# Fitting a minibinder to a polymer-forming cytoskeletal protein

This site on a polymer-forming cytoskeletal protein poses a mixed chemical problem. Hydrophobic side chains spread across a helix, neighboring strands and loops, with charged groups and exposed backbone along their edges. A binder has to cover this uneven, oily surface while leaving the polar groups with partners or access to water.

Target sequence: MSAAQQHESQGVAYLRRPEQPQEEVPQTARPRGRSPISHLRAMFDRIIDTFATDADGVFYVDHDKHNIRSTFSGDFELEGTIKTRAGALFKGKLNSAGSVIKSEGTVVIDVDAEIAIDIECEMLIVLGKHTGKAKVRGTLVNVGVIKGEYEYGALESLGTIEGTIVQIGE

Starting sequence of the 64-residue minibinder: SSESARKKLLKKVFEYAEQVKNSKDKKETKKEKKKELEIEAKENGVSTKFLSKLFERLVKILTQ

Predicted complex (target, then binder):
Amino acid sequence: MSAAQQHESQGVAYLRRPEQPQEEVPQTARPRGRSPISHLRAMFDRIIDTFATDADGVFYVDHDKHNIRSTFSGDFELEGTIKTRAGALFKGKLNSAGSVIKSEGTVVIDVDAEIAIDIECEMLIVLGKHTGKAKVRGTLVNVGVIKGEYEYGALESLGTIEGTIVQIGE
Amino acid sequence: SSESARKKLLKKVFEYAEQVKNSKDKKETKKEKKKELEIEAKENGVSTKFLSKLFERLVKILTQ
């Protein structure tokens, strides 16, 4: 009952049919595959690394990590194109469909923000709601709601996606 | 308050969601773990609203 039983996994299923592709790795090479949960955990860990907390314990995207130098808050209309050389944070509500922000850095749609604008940036982090088009050269991180047309290098999403998404370079 | 402790609490959200996934009574376990997270959030001076949203979303993803 001792070693051979547990080693042979008779009580724990030797037939690993939902297995990793064992034919792709030598039998002597220990499995390097990861479960879907471990992939989700790694993504979750990367997402939470973007956060810090303020004095009231509210989580927000770390401004220093993303070099947030521009903050756009509340009640204004935008027509045309805004260019930022560093990170930009949007708070509040903005309905500027057809206008564009082009950032060399990270664009953040803050918690409770509802922002309608087209975006081109290196990294897009959505905690609130974005509507429109976005071209994200690097990673699109979604913890809120995105609705529209999105192109990205990589996608890390725990939130809602409505519309079309396309990974660039695939 | 300690930034490291708050980030550590965020990481526990995933652990608690896994416990719900692995439980026999997922509805009851979810209720219990959500309450535990809310208590820990208050103890660490962290907004419970964001943590609860993350927890619910992870539980949904893990149990689908």

All structures and binding effects described here are computed predictions, not laboratory measurements.

In the starting design, binder helix 1 lays L10 and F14 against the target's strands and helix. A binder loop carrying V46 and S47 meets target residues G57 to F59, and binder helix 3 presents a hydrophobic stripe from F50 to L62. Each round mutates the working design, meaning the best design so far, and is judged against it.

## The target's strands and helix

Round 1 makes L51→V in binder helix 3, where the leucine rests against target F59. The variant is predicted to bind more weakly and is set aside. Valine keeps no steady contact, and binder R57 loses its contacts with target L158 and G159. The shorter side chain probably cannot reach the ring, and its β-branching is also less suited to a helix.

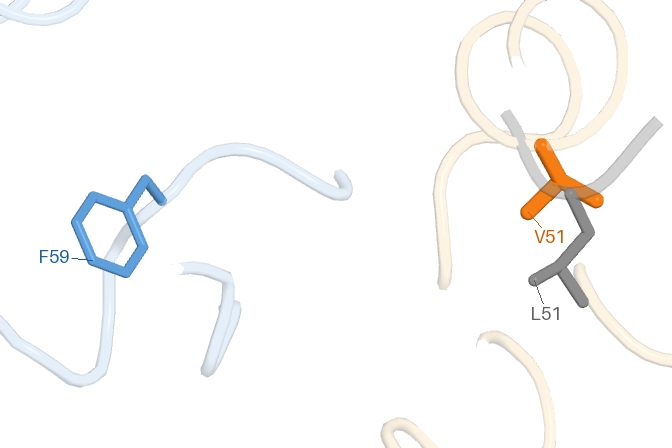
L51→V beside target F59, with the old side chain in gray, the new one in orange and the target in blue. These views use one predicted model apiece and draw its polar contacts as dashes; the text goes by what most predictions agree on, which may be fewer bonds.

Round 2 tests F14→L in binder helix 1, replacing a ring that lies among target I37, L40, R41 and F44. This is expected to reduce affinity greatly, so F14 stays. Leucine loses target I37, the pose shifts, and binder I61 and R57 let go of target L40 and G159, respectively. The patch appears to need the breadth of phenylalanine as well as its hydrophobicity.

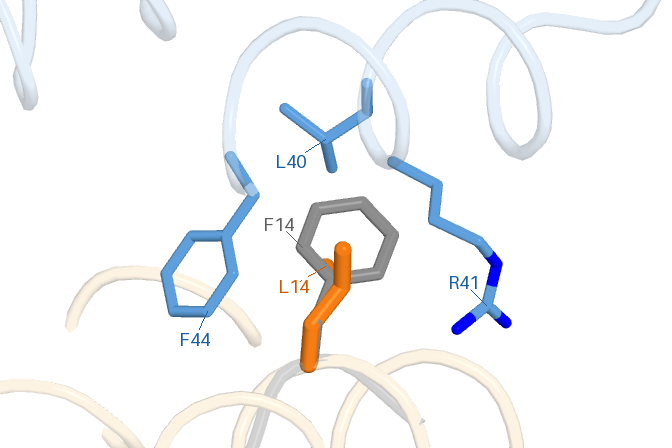
F14→L with target L40, R41 and F44.

Round 3 combines F50→Y and L54→I. Binder F50 touches target F51, F59 and V143, while binder L54 meets target F44. The pair is inferior by the score and is dropped. In a shifted pose, tyrosine contacts target F59 and V111, and isoleucine contacts target F44 and F59. The added hydroxyl or the altered branching may disturb the fit, but their effects cannot be separated.

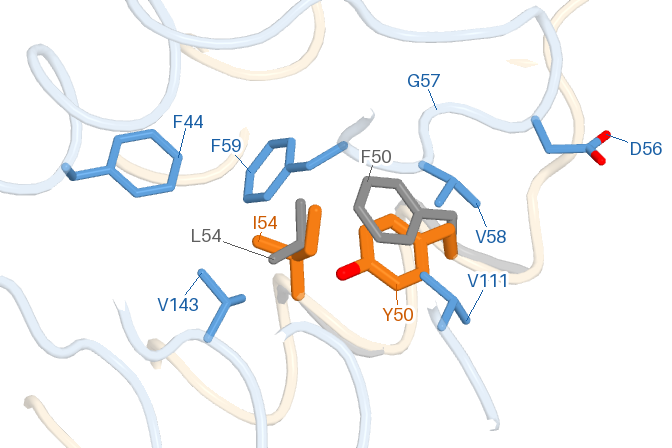
F50→Y and L54→I among target residues including F44, F59, V111 and V143.

Round 4 pairs K7→I with F14→I. The lysine hydrogen-bonds to the backbone of target F51, and the phenylalanine covers the target helix from I37 to F44. Predicted binding is far weaker, and neither mutation is kept. No reliable binding arrangement emerges. Losing the ring is a plausible cause, given round 2, although the lysine substitution may contribute.

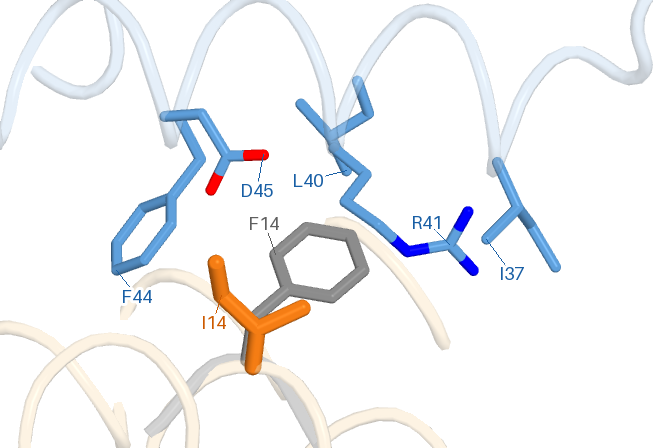
F14→I with target I37, L40, R41, F44 and D45.

## The binder's loop and the face against target F44

Round 5 introduces T48→P at the start of binder helix 3, where threonine has no lasting contact with the target. Predicted affinity is about the same, and T48 is retained. Proline also stays clear of the target, while binder R57 loses its hydrogen bond to target G159. The first turn of a helix often accommodates proline, which may explain the tolerance.

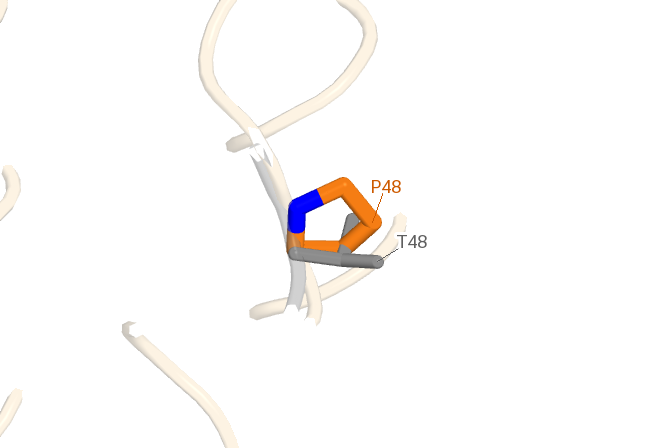
T48→P, with no target residue near enough to be drawn.

Round 6 makes R6→T and L58→Y. Binder R6 lies against target T53 and hydrogen-bonds to it and to the D54 backbone; binder L58 touches target F44 and L158. Together the mutations are expected to hurt badly and are discarded. The variant cannot be placed on the target with confidence. Threonine may lack arginine's reach, or tyrosine may crowd the leucine's space.

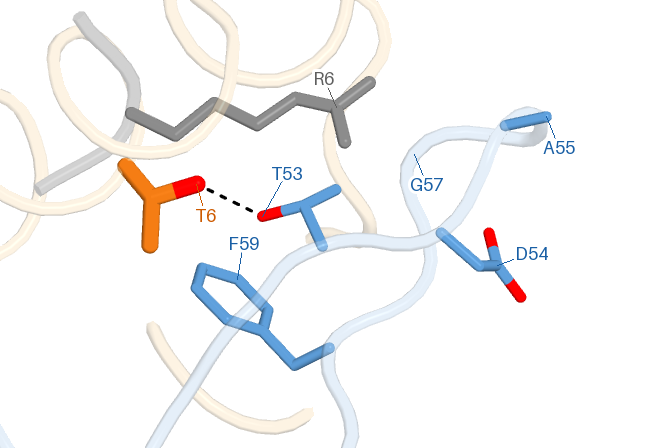
R6→T near target T53, D54, A55, G57 and F59.

Round 7 joins V46→S with L58→F. The valine, in the binder loop, sits on target F59, and the leucine meets target F44 and L158. This variant is far inferior by the score, leaving the working design unchanged. Its pose is uncertain, so new contacts cannot be assigned. Lost hydrophobic cover in the loop and excess bulk in the helix are both possible causes.

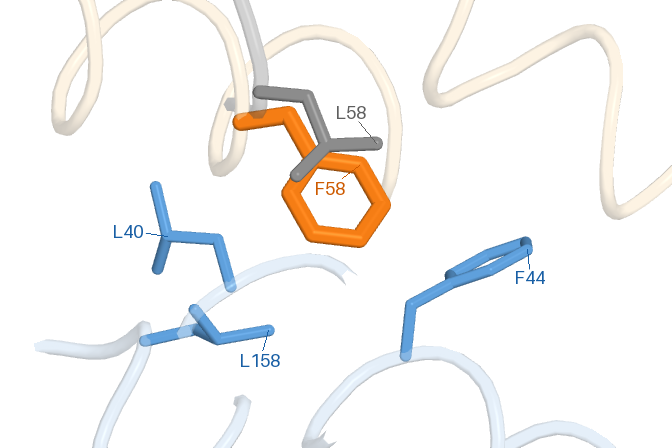
L58→F with target L40, F44 and L158.

Round 8 tries F14→H at the binder position surrounded by target I37, L40, R41 and F44. The variant is predicted to bind much more weakly and is rejected. It has no dependable pose. Histidine is aromatic but smaller and more polar than phenylalanine, so the substitutions here together suggest a need for a ring that is both large and nonpolar.

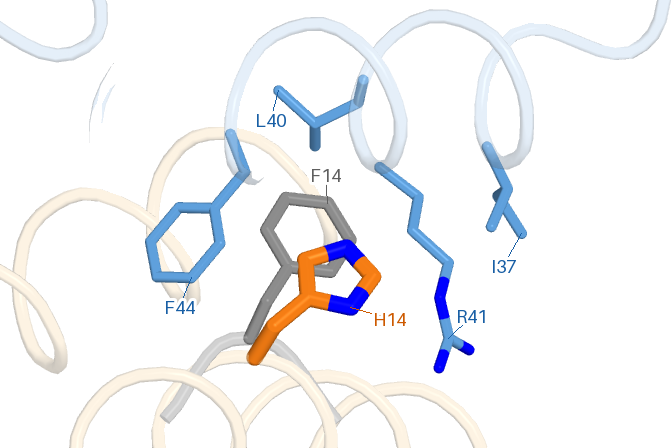
F14→H among target I37, L40, R41 and F44.

Round 9 makes L58→M alone, again replacing the leucine that touches target F44 and L158. The score is essentially unchanged, and L58 remains. Methionine keeps those partners and adds target L40. Elsewhere, binder K11 pairs with target D49 and binder V13 meets target F44, while binder R57 loses target G159. A flexible hydrophobic chain seems to fit, but extra contacts need not improve a design.

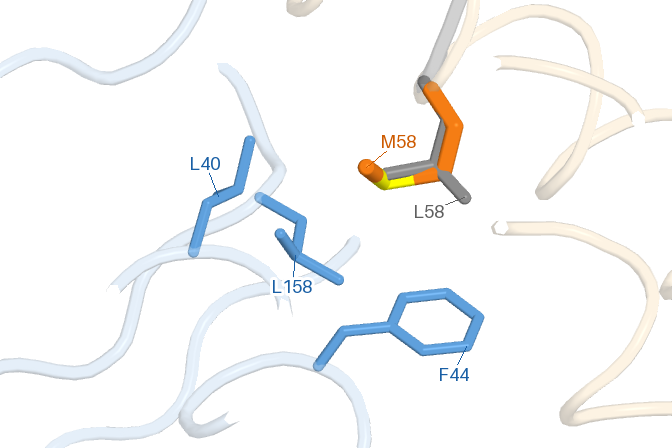
L58→M beside target L40, F44 and L158.

Round 10 tests V13→F in binder helix 1, where valine only grazes target F44. A large reduction in affinity is expected, so valine stays. The complex has no well-defined arrangement. There may be too little room for a ring, either against the target or between the binder's own helices.

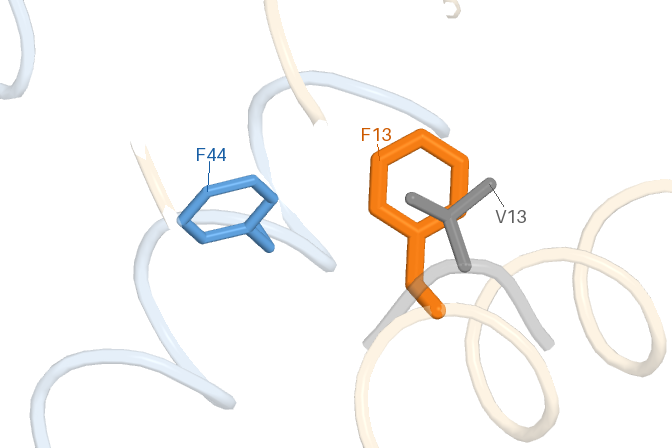
V13→F next to target F44.

## Around target F51 and the adjoining helix

Round 11 combines S47→D and F50→L. Binder S47 touches target V58 and shares a backbone hydrogen bond with target G57; binder F50 contacts target F51, F59 and V143. The variant is predicted to bind more tightly and becomes the working design.

Aspartate preserves the backbone bond, which needs no particular side chain, but loses target V58. Leucine touches only target F51. Binder K53 and L54 now reach target V143, and K53 bonds to the target L127 backbone, although binder R57 loses its bond to target G159. A smaller residue at position 50 may let helix 3 settle differently, but the gain belongs to the pair.

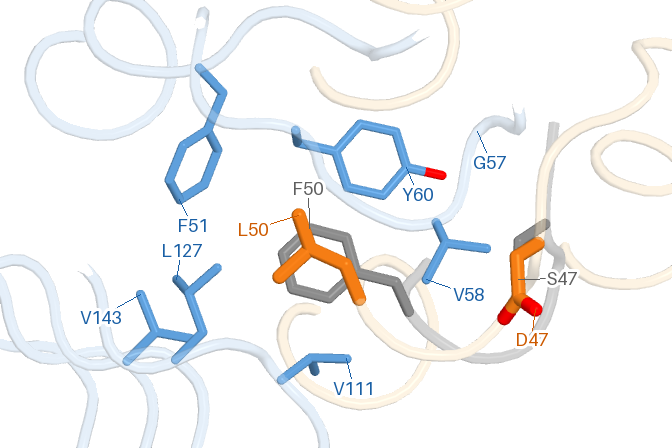
S47→D and F50→L with target residues including F51, G57, V58, L127 and V143.

Round 12 makes L51→F. In the new working design, this binder leucine has no steady target partner. The mutation is expected neither to help nor to hurt, and is not adopted. Phenylalanine finds no partner either, though binder K7 gains a salt bridge with target D49. Alongside round 1, this suggests that the position tolerates extra bulk better than a short, β-branched chain, although the backgrounds differ.

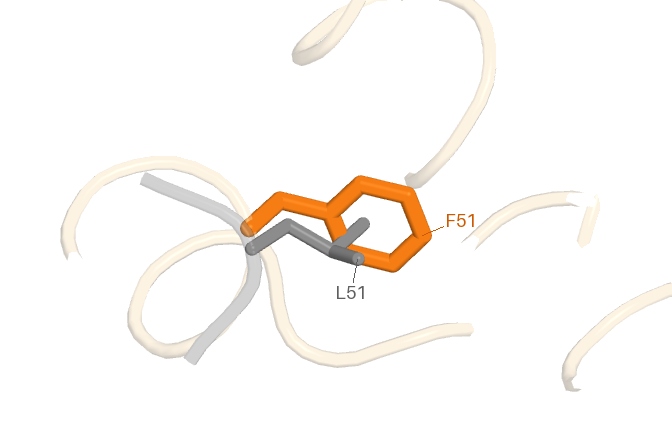
L51→F, with no target residue within drawing distance.

Round 13 applies V13→F to the design carrying D47 and L50, in which the valine still just brushes target F44. Once more, binding is predicted to be far weaker, and the mutation is dropped. No trustworthy pose results. The same response in both backgrounds supports the inference that space here is limited.

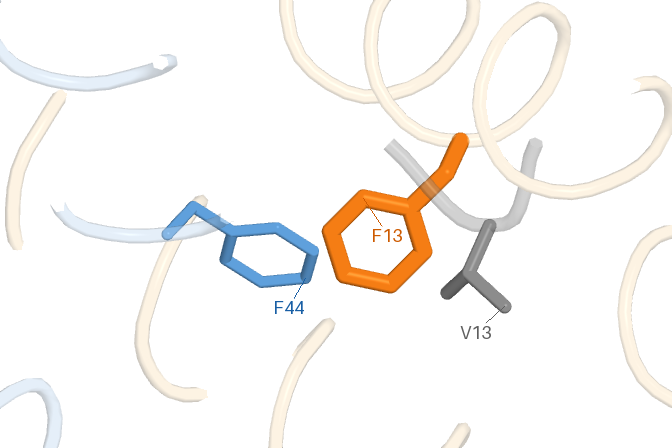
V13→F and nearby target F44.

Round 14 introduces L50→K, replacing the binder leucine that rests on target F51. The result is greatly inferior by the score, so L50 stays. Lysine turns toward target V58 and V111 and forms a salt bridge with target D110. Meanwhile, binder K49 loses its salt bridge with target D112, and binder K53 loses target L127 and V143. The new charge pairing probably cannot repay the lost hydrophobic packing and the disruption nearby.

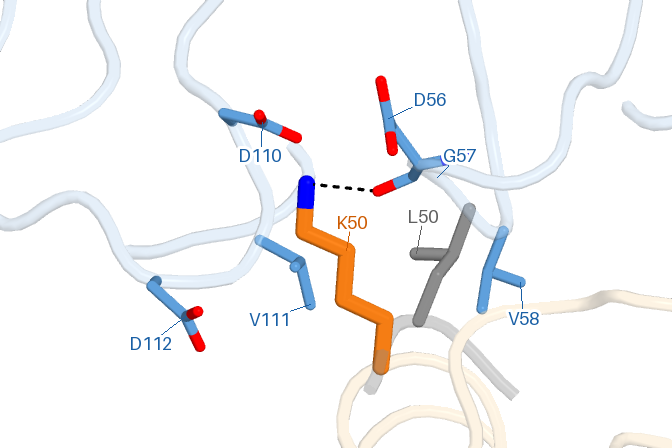
L50→K with target residues including V58, D110, V111 and D112.

Round 15 pairs E3→W with L50→A. Binder E3 lies near the like charge of target D62, and binder L50 touches target F51. The combination is expected to reduce affinity sharply and is not carried forward. The binder's placement is unresolved. Any relief of repulsion may be outweighed by tryptophan's bulk or by the gap that alanine leaves.

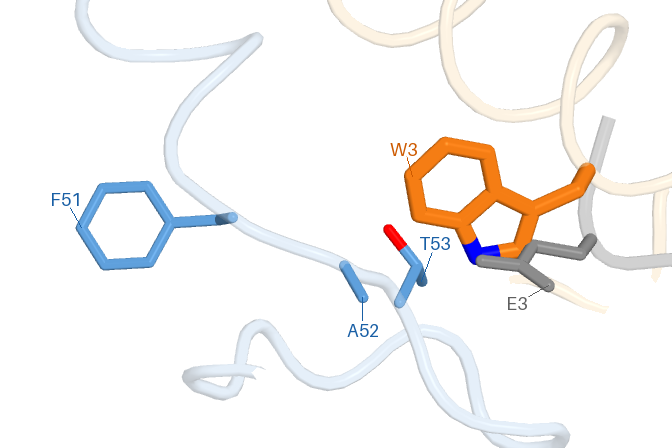
E3→W beside target F51, A52 and T53.

## The target loops at V143 and L158

Round 16 reverses a binder charge with R57→D. In the working design, arginine lies against target L158 and G159 and hydrogen-bonds to target T160 and the backbone of V143 and G144. The mutation is expected to enhance affinity and joins the working design.

Aspartate only skims target V143 and L158. Binder L51 regains target F59, while binder K53 loses target L127 and binder L58 loses target L158. These contacts do not explain the gain. One possibility is that an acidic residue eases repulsion within this lysine-rich binder.

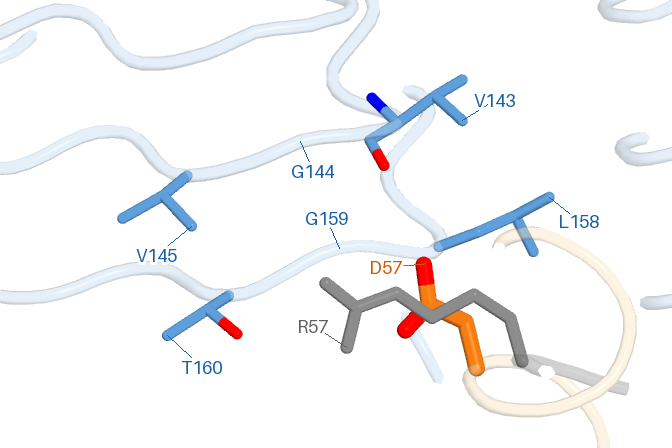
R57→D with target residues including V143, G144, L158, G159 and T160.

Round 17 makes K53→L in binder helix 3, where lysine leans on target V143. The variant is superior by the score and is kept. Leucine touches the same valine. Because the lysine had already lost its hydrogen bond to the target backbone, leucine probably supplies the remaining nonpolar contact without the cost of partly burying a charge.

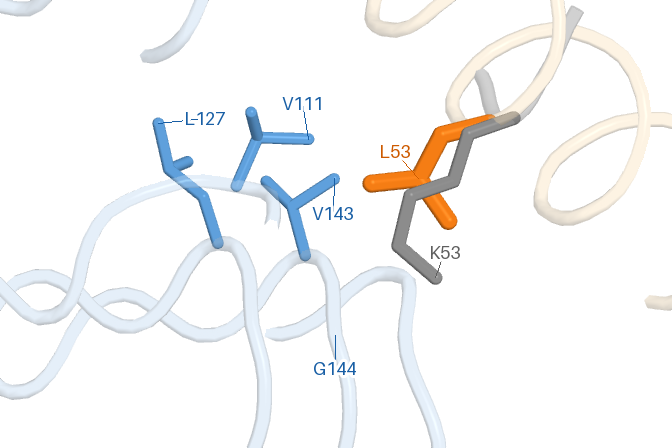
K53→L near target V111, L127, V143 and G144.

## The whole interface

The best design carries S47→D, F50→L, K53→L and R57→D. It is predicted to bind far more tightly than the starting design, and its interface is modelled with confidence.

Final sequence: SSESARKKLLKKVFEYAEQVKNSKDKKETKKEKKKELEIEAKENGVDTKLLSLLFEDLVKILTQ

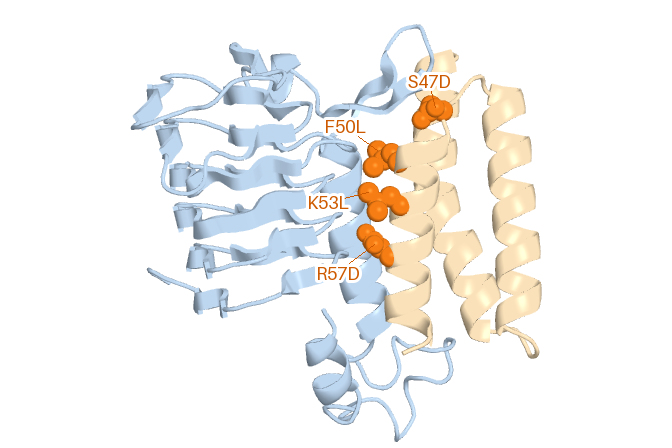
The final complex, with the target in pale blue, the binder in pale orange and the side chains that differ from the start as orange spheres.

The predictions favor a closely fitted hydrophobic center. Binder position 14 is best served by phenylalanine, which spans target I37, L40, R41 and F44. Aliphatic binder residues L54, L58, I61 and L62 share that target helix, with methionine tolerated at 58. Binder L10, V46, L50 and L51 cover the patch formed by target F51 and F59, and binder L53 covers target V143.

At the rim, the favored design uses polar residues. Binder E3, R6 and K7 hydrogen-bond along target F51 to D54, the backbone of binder D47 pairs with target G57, and binder K49 forms a salt bridge with target D112. Aspartate is preferred over arginine at binder position 57.

In the binder, the predictions argue against smaller or more polar residues at 14, phenylalanine at 13, valine at 51 and lysine at 50. Rings at 58 and tyrosine or alanine at 50 are also suspect, though they appear only alongside other mutations. Overall, the modelled target favors nonpolar side chains sized to their spaces, with charges kept at the edge.